Target, small ribosomal subunit protein uS19 from Synechococcus sp.: MGRSLKKGPFIADSLLRKLEKQNDNDDKSVIKTWSRASTILPMMIGHTIAVHNGKSHIPVFITEQMVGHKLGEFAPTRTFKGHIKDKKGGR

Starting nanobody binder, numbered sequentially along its chain: EVQLVESGGGVVQPGGSLRLSCAASGFTISDYNMYWYRQAAGIERELIASIMSSGRTAYVDSVKGRFTISRDNSENTMYLQMNSLRAEDTGLYYCARADLPSSSRSIKVLGSPGYWGQGTLVTVSS

Folding the sequences together gives this model.
């Protein structure tokens, strides 16, 4: 199930169901997802969605300015860097 | 220079408690989103809790109700209070800081971990 060819943006069913359940219960627990292709919708604002980047789940706190972007855009596949390094200017 | 130093790990019996500390230097802890991850042998690093620069906290279901993330801004230190520990909680616990401050306009990388500590080992065994 890639890009939707119908009206509306794509969102994985399992993610949508978790969001609807949390909104009904006023619950803001972290939602883990592997759906990098899901579009950020207004109903997601204020949730923390942990998006898998191939190695780990990256927590993304959803803000208004993120609406319309895909979740995967906020969980880049960059290599994990262990300790603090003197390379601020190189990023 | 940014540094994150975890401490407080050790050996504890099932049902016991531990408090982990993450002492931060080279930055103001309240300016960034901060995280706890853990890693058991042979398994990918798992997010367990986050505390946003605003103070908003969030937990994965497996630790919700048992673990509490907090910070003390005057000590520039983040904490993880772990109660009702289980064998499954055994692992190396890392604190992490977001790559960019919460005020950054680079929204696509705002929450990505960019700095990590060395980890502190927690062993839950009888």
């Amino acid at each position: 199930m890639g890009r939707s060819l119908k009206k509306g943006p794509f969102i994985a069913d399992s993610l949508l169901r978790k969001l609807e359940k949390q909104n009904d219960n006023d619950d803001k627990s972290v939602i883990k997802t592997w759906s990098r292709a899901s579009t950020i919708l207004p109903m997601m604002i204020g949730h923390t969605i942990a998006v898998h980047n191939g190695k780990s789940h990256i927590p993304v706190f959803i803000t208004e300015q993120m609406v319309g972007h895909k979740l995967g855009e906020f969980a880049p596949t960059r290599t994990f860097k262990g300790h603090i390094k003197d390379k601020k200017g190189g990023r | 220079e940014v540094q994150l130093v975890e401490s407080g790990g050790g050996v504890v019996q099932p049902g016991g408690s531990l408090r982990l500390s993450c002492a931060a230097s080279g930055f103001t802890i309240s300016d960034y989103n901060m995280y706890w991850y853990r890693q058991a042998a042979g398994i990918e690093r798992e997010l367990i809790a986050s505390i946003m620069s605003s103070g908003r906290t969030a937990y994965v279901d497996s630790v919700k109700g048992r673990f509490t993330i907090s910070r003390d801004n005057s000590e520039n230190t983040m904490y993880l209070q772990m109660n009702s520990l289980r064998a499954e909680d055994t692992g190396l616990y890392y604190c992490a800081r977001a790559d960019l401050p919460s005020s950054s306009r680079s929204i696509k990388v705002l929450g990505s971990p960019g700095y990590w500590g060395q980890g502190t080992l927690v062993t839950v065994s009888s």

All structures and changes in binding described here come from computation, not from experiment.

## Variant 1: R56G/S112Y

Binder R56, in CDR2, hydrogen-bonds to the backbone of target G46 and rests on target F61, while S112, in CDR3, grazes target I58, F74 and P76. What does R56G/S112Y do?

Predicted affinity is higher, and this variant becomes the running best. The binder shifts, and its D61 gains a hydrogen bond to target S29. G56 makes no lasting contact, but Y112 lies against target I58, P76 and T79. The ring probably buries enough surface to outweigh the lost arginine, although neither substitution is tested alone.

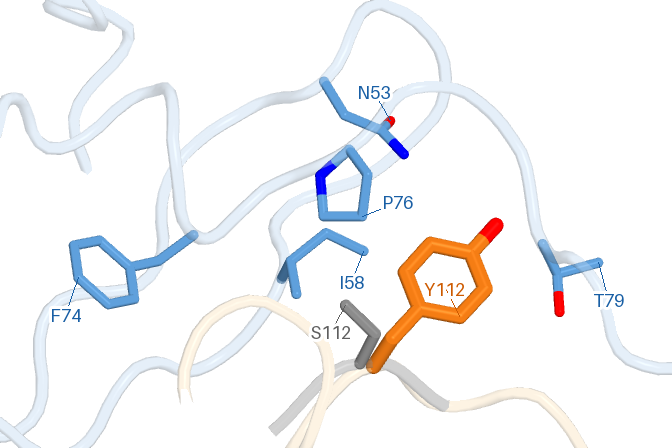
S112Y, with the old side chain gray, the new one orange, and target N53, I58, F74, P76 and T79 blue. Throughout, dashed lines are the polar contacts of just the one model drawn; the discussion ignores those that don't recur across predictions.

## Variant 2: K108P

In CDR3, K108 lies along target E73 and F74 and forms a salt bridge with E73. How does K108P fare?

Predicted affinity is far lower, and no reliable complex emerges. Proline removes the positive charge and restricts the backbone, either of which could unsettle the loop.

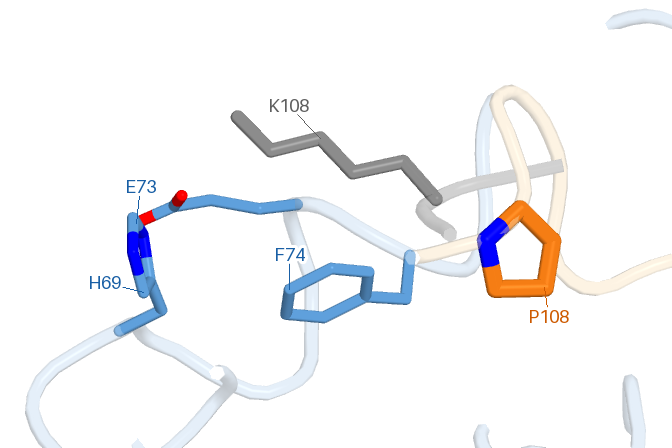
K108P beside target H69, E73 and F74.

## Variant 3: I107S/V109G

Binder I107 sits against target Q65 and F74, and its CDR3 neighbor V109 just reaches target P76. What follows from I107S/V109G?

The pair gives much lower predicted affinity and leaves the binder's placement uncertain. Removing two nonpolar side chains plausibly costs the loop its hydrophobic grip.

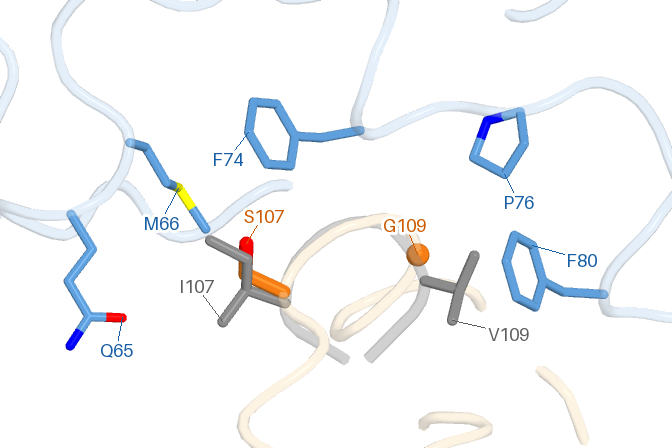
I107S/V109G with target Q65, M66, F74, P76 and F80.

## Variant 4: G56R/V109L

Binder G56 has no stable partner, and V109 only brushes target P76. What happens with G56R/V109L?

Predicted affinity is higher, so both substitutions join the running best. R56 hydrogen-bonds to target T48 and the G46 backbone and leans on F61, while binder L109 settles against target P76. Both may help, since each longer side chain reaches surface that its predecessor largely misses.

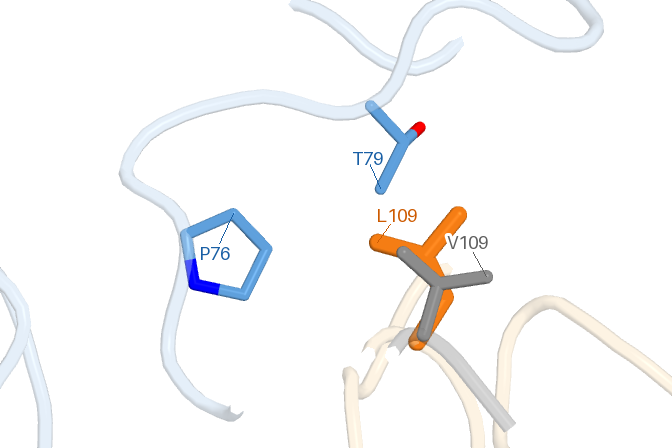
V109L near target P76 and T79.

## Variant 5: M52L

In CDR2, M52 rests against target F61. Does M52L change anything?

It does: predicted affinity is higher, and L52 is carried forward. Leucine touches the same target residue, so the contacts alone do not explain the gain. Being less flexible than methionine, it may give up less freedom on meeting the ring.

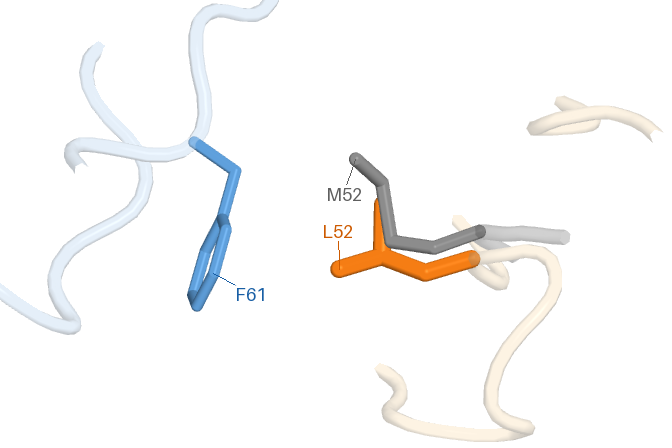
M52L next to target F61.

## Variant 6: I107S

Binder I107 still contacts target Q65 and F74. What does I107S do by itself?

Predicted affinity is lower than for the running best. S107 keeps no consistent contact, which suggests that a small polar side chain cannot replace isoleucine's hydrocarbon against the aromatic target F74.

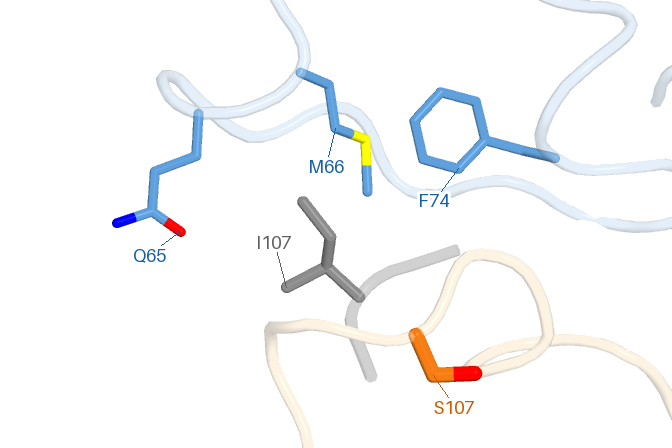
I107S with target Q65, M66 and F74.

## Variant 7: Y35S/A58W

Y35, in CDR1, presses on target P59, and A58, in CDR2, skims target K28, V30 and T48. How does Y35S/A58W compare?

Its predicted affinity is far lower, with no dependable binding arrangement. Serine gives up the ring that meets the target proline, and tryptophan may be too bulky for alanine's space. Either could be responsible.

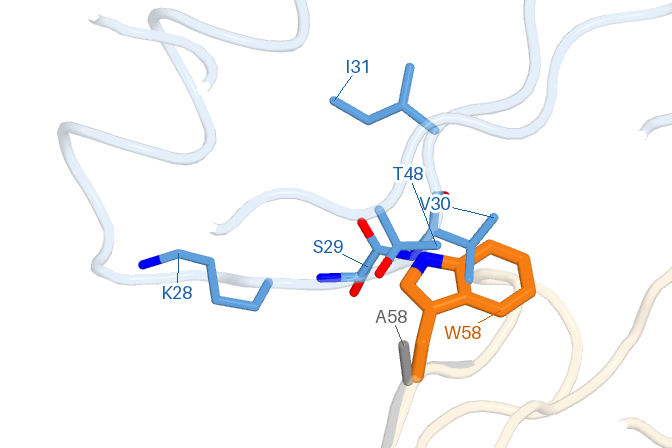
A58W, overlaid on the earlier design's pose, with target K28, S29, V30, I31 and T48.

## Variant 8: G111N/Y112W

In CDR3, G111 lightly touches target I58 and P59, while Y112 covers target I58 and P76. What comes of G111N/Y112W?

The result is much lower predicted affinity. N111 meets target P59 and V60, W112 meets target P76 and R78, and binder L109 loses its hold on P76. Binder D61 moves away from the like-charged target D27, but that does not compensate. The larger side chains may push the loop out of position.

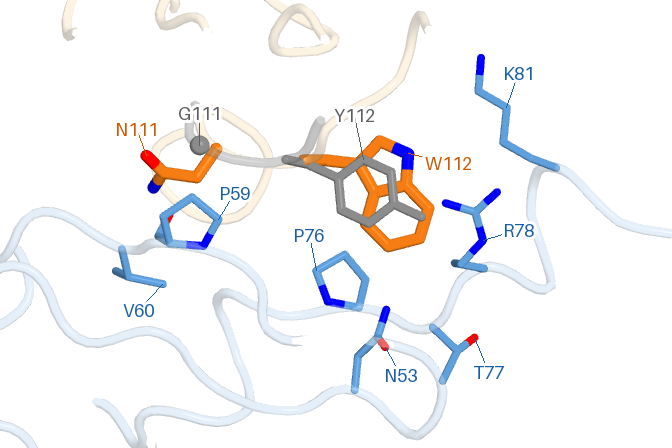
G111N/Y112W among target P59, V60, P76 and R78.

## Variant 9: Y35F/K108Y

Binder Y35 contacts target P59, and binder K108 pairs with target E73 while lying against F74. What is the effect of Y35F/K108Y?

Predicted affinity is far lower. Y108 still touches target E73 and F74, but the salt bridge is gone. F35 keeps target P59 and, along with binder N33 and S50, now meets target F61, which binder R56 leaves. Binder I107 adds target M66. The lost charge pair is a likely cost, though the missing hydroxyl at position 35 may also matter.

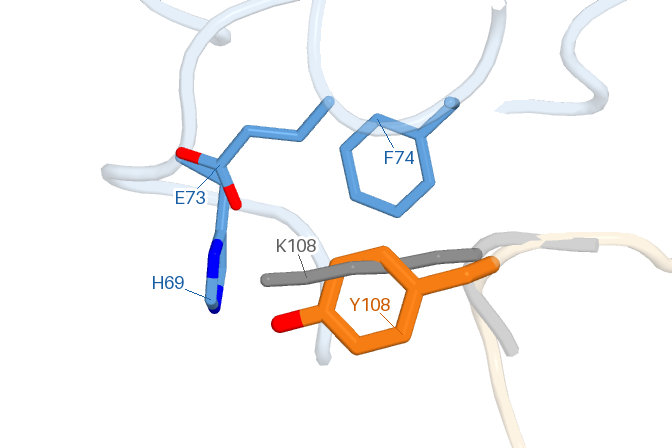
K108Y beside target H69, E73 and F74.

## Variant 10: R56H/K108E

Binder R56 engages target F61 and the G46 backbone, and binder K108 makes its salt bridge to target E73. Where does R56H/K108E land?

It is lower in predicted affinity. H56 retains target F61 without the hydrogen bond, and E108 only grazes target E73, F74 and P76. Elsewhere, binder A58 gains target T48, and binder E44 stops packing against target H52. Repulsion between E108 and target E73 probably contributes, but cannot be separated from the change at position 56.

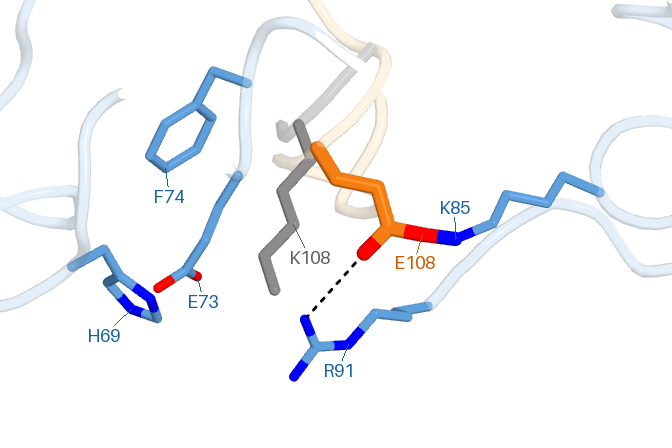
K108E with target H69, E73, F74, K85 and R91.

## Variant 11: I107V/L109V

Binder I107 lies on target Q65 and F74, and L109 on target P76. What does I107V/L109V bring?

Predicted affinity is much lower, and the complex cannot be modelled with confidence. Each side chain loses just one carbon, so reach seems important here. Earlier running bests tolerate V109, which casts suspicion on V107 or the combination.

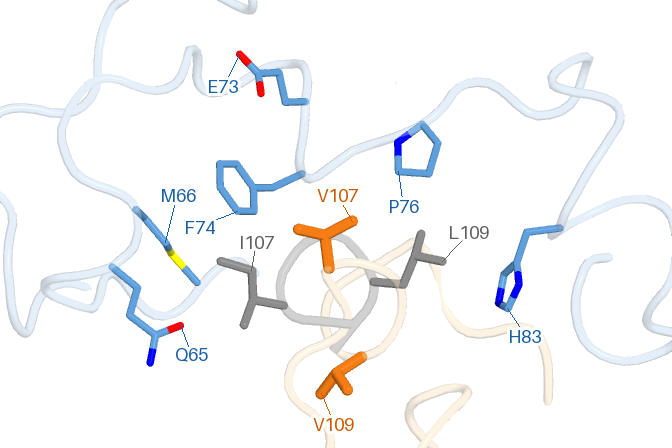
I107V/L109V, overlaid on the earlier design's pose, near target Q65, M66, F74 and P76.

## Variant 12: I107A/G114T

In CDR3, I107 touches target Q65 and F74, whereas G114 has no regular partner. How does I107A/G114T turn out?

Far lower predicted affinity results. A107 keeps target F74 but loses Q65, and T114 finds nothing steady to touch. Less buried surface at position 107 is a plausible cause, and replacing a flexible glycine might also strain the loop.

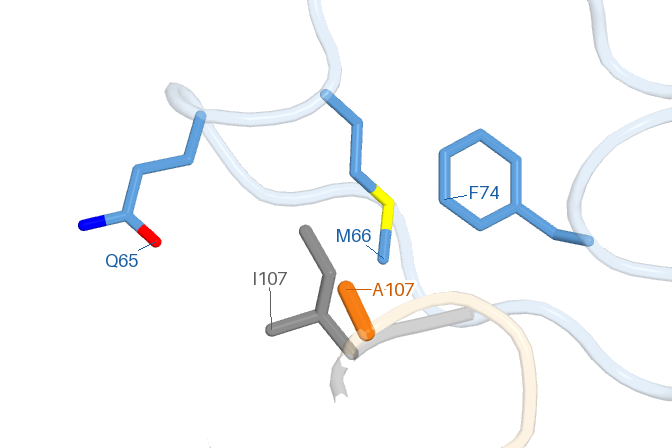
I107A next to target Q65, M66 and F74.

## Variant 13: Y59R/Y112F

Y59, in CDR2, shares a backbone-to-backbone hydrogen bond with target V30, and binder Y112 rests on target I58 and P76. What does Y59R/Y112F change?

Predicted affinity is about the same, and the running best stays as it is. R59 preserves the bond, as suits an interaction that needs no side chain. F112 keeps both partners and adds target R78 and T79, while binder K64 loses its hydrogen bond to target S29. The ring appears sufficient at position 112 in this setting, though opposing effects could be cancelling.

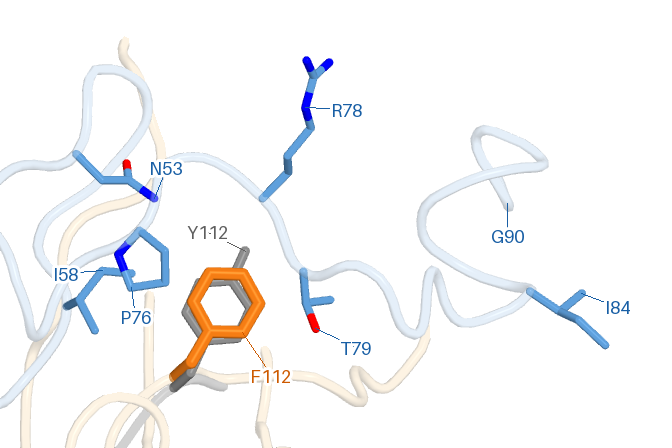
Y112F among target I58, P76, R78 and T79.

## Variant 14: D99L/Y115N

Neither D99 nor Y115, both in CDR3, makes lasting contact with the target. Does D99L/Y115N matter?

Predicted affinity is higher, and the running best takes both substitutions. L99 nestles against target F80 and I84, while N115 remains unengaged. Binder Y112 trades target I58 for F80 and hydrogen-bonds to the backbone of target R78 and F80. Leucine probably suits this nonpolar patch better than charged aspartate, although its share is not isolated.

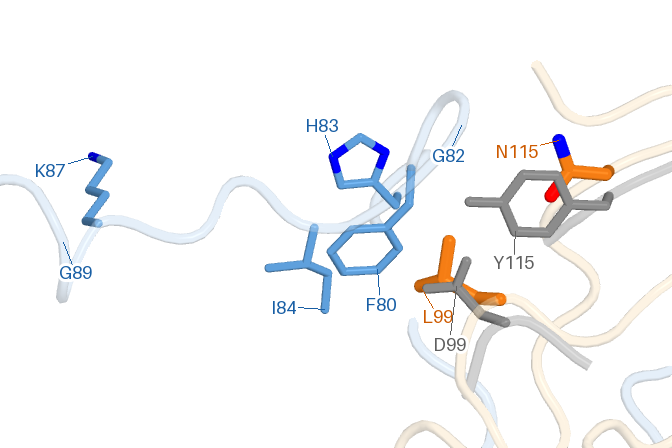
D99L/Y115N with target F80, G82, H83 and I84.

## Variant 15: I107R/K108P

Binder I107 meets target Q65 and F74, and binder K108 meets target F74 and the oppositely charged E73. What happens with I107R/K108P?

Predicted affinity is far lower, and the binder finds no convincing position. This echoes K108P alone, with the likely added burden of a charge where a nonpolar side chain sat.

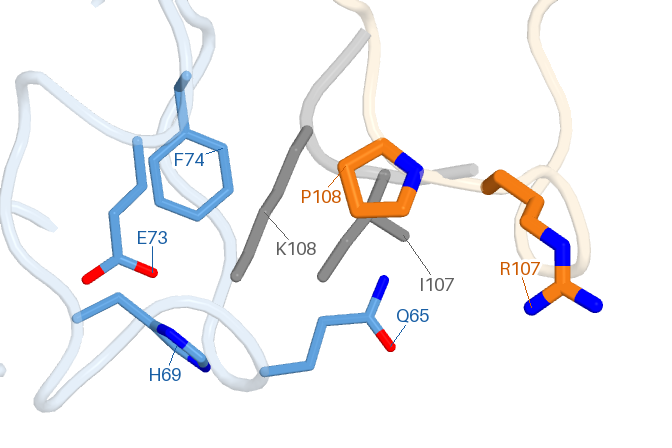
I107R/K108P, overlaid on the earlier design's pose, with target Q65, H69, E73 and F74.

## Variant 16: I107R

With binder K108 in place, how does I107R fare at the position facing target Q65 and F74?

Here too, predicted affinity is much lower. R107 makes only glancing contact with target F74. Length alone seems insufficient, presumably because the charged tip prefers water to the site that isoleucine fills.

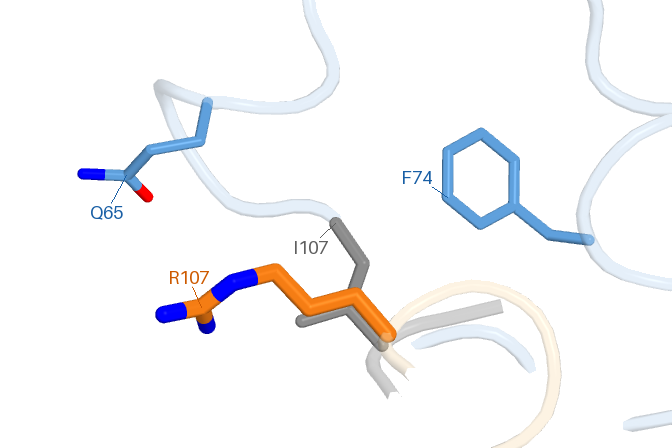
I107R beside target Q65 and F74.

## Variant 17: L99W

Binder L99 sits against target F80 and I84. What does L99W do?

Tryptophan gives lower predicted affinity. It keeps target F80 but exchanges I84 for H83, and binder Y112 loses target P76. The broad, rigid ring may fit less well and disturb the packing nearby.

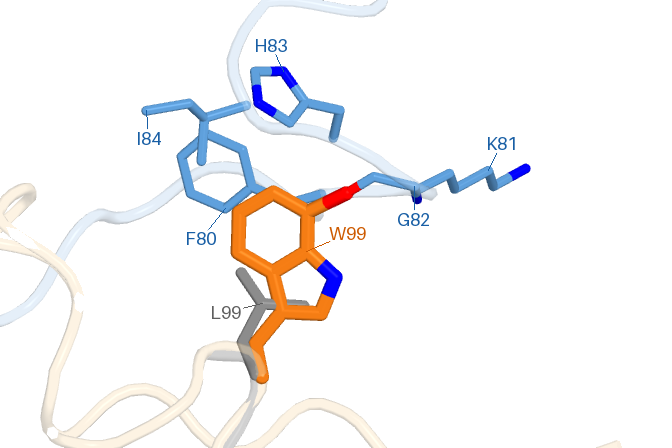
L99W near target F80, H83 and I84.

## Variant 18: L52I/G111T

Binder L52 leans on target F61, and binder G111 brushes target I58 and P59. How does L52I/G111T compare with the running best?

Predicted affinity is far lower. I52 still contacts target F61, and T111 only skims target I58, P59, V60 and F74. Binder L109 loses target P76, although binder A58, L99 and K108 gain target T48, K81 and H69, respectively. The same P76 contact disappears with G111N/Y112W, hinting that a side chain at position 111 displaces the loop, but L52I may share the blame.

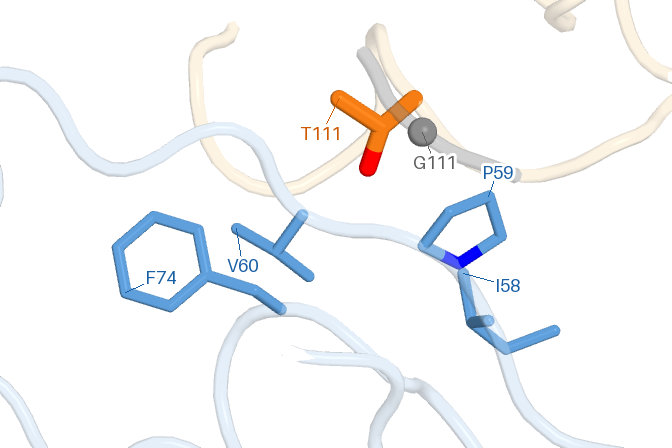
G111T with target I58, P59, V60 and F74.

## The overall best

Variant 14 is the overall best. It differs from the start by M52L/D99L/V109L/S112Y/Y115N, its predicted affinity is far higher, and its interface is modelled with confidence.

Final sequence: EVQLVESGGGVVQPGGSLRLSCAASGFTISDYNMYWYRQAAGIERELIASILSSGRTAYVDSVKGRFTISRDNSENTMYLQMNSLRAEDTGLYYCARALLPSSSRSIKLLGYPGNWGQGTLVTVSS

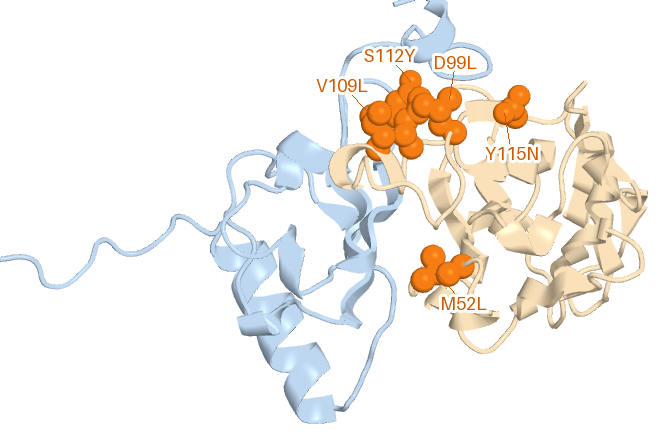
The whole final complex, with the target pale blue, the binder pale orange, and side chains that differ from the start as orange spheres.

## What this target wants

The predictions favor a CDR3 with well-sized nonpolar side chains: isoleucine at 107 against target Q65 and F74, leucine at 109 against P76 and F80, and leucine at 99 against F80 and I84. They also favor lysine at 108 opposite target E73, and tyrosine at 112, which combines packing with hydrogen bonds to the target backbone.

Outside CDR3, the favored design places binder L52 and R56 on target F61, and binder Y35 and L47 on target P59. Binder position 59 holds target V30 through its backbone. Framework E46, D61 and K64 form modelled salt bridges with target K32, K18 and D27, respectively, though no variant tests them.

The predictions argue against small or charged residues at binder position 107, proline at 108 and tryptophan at 99. On the less certain evidence of paired substitutions, they also discourage losing the positive charge at 108 or replacing Y35 or G111. Extra contacts do not guarantee higher predicted affinity, especially when existing ones are lost.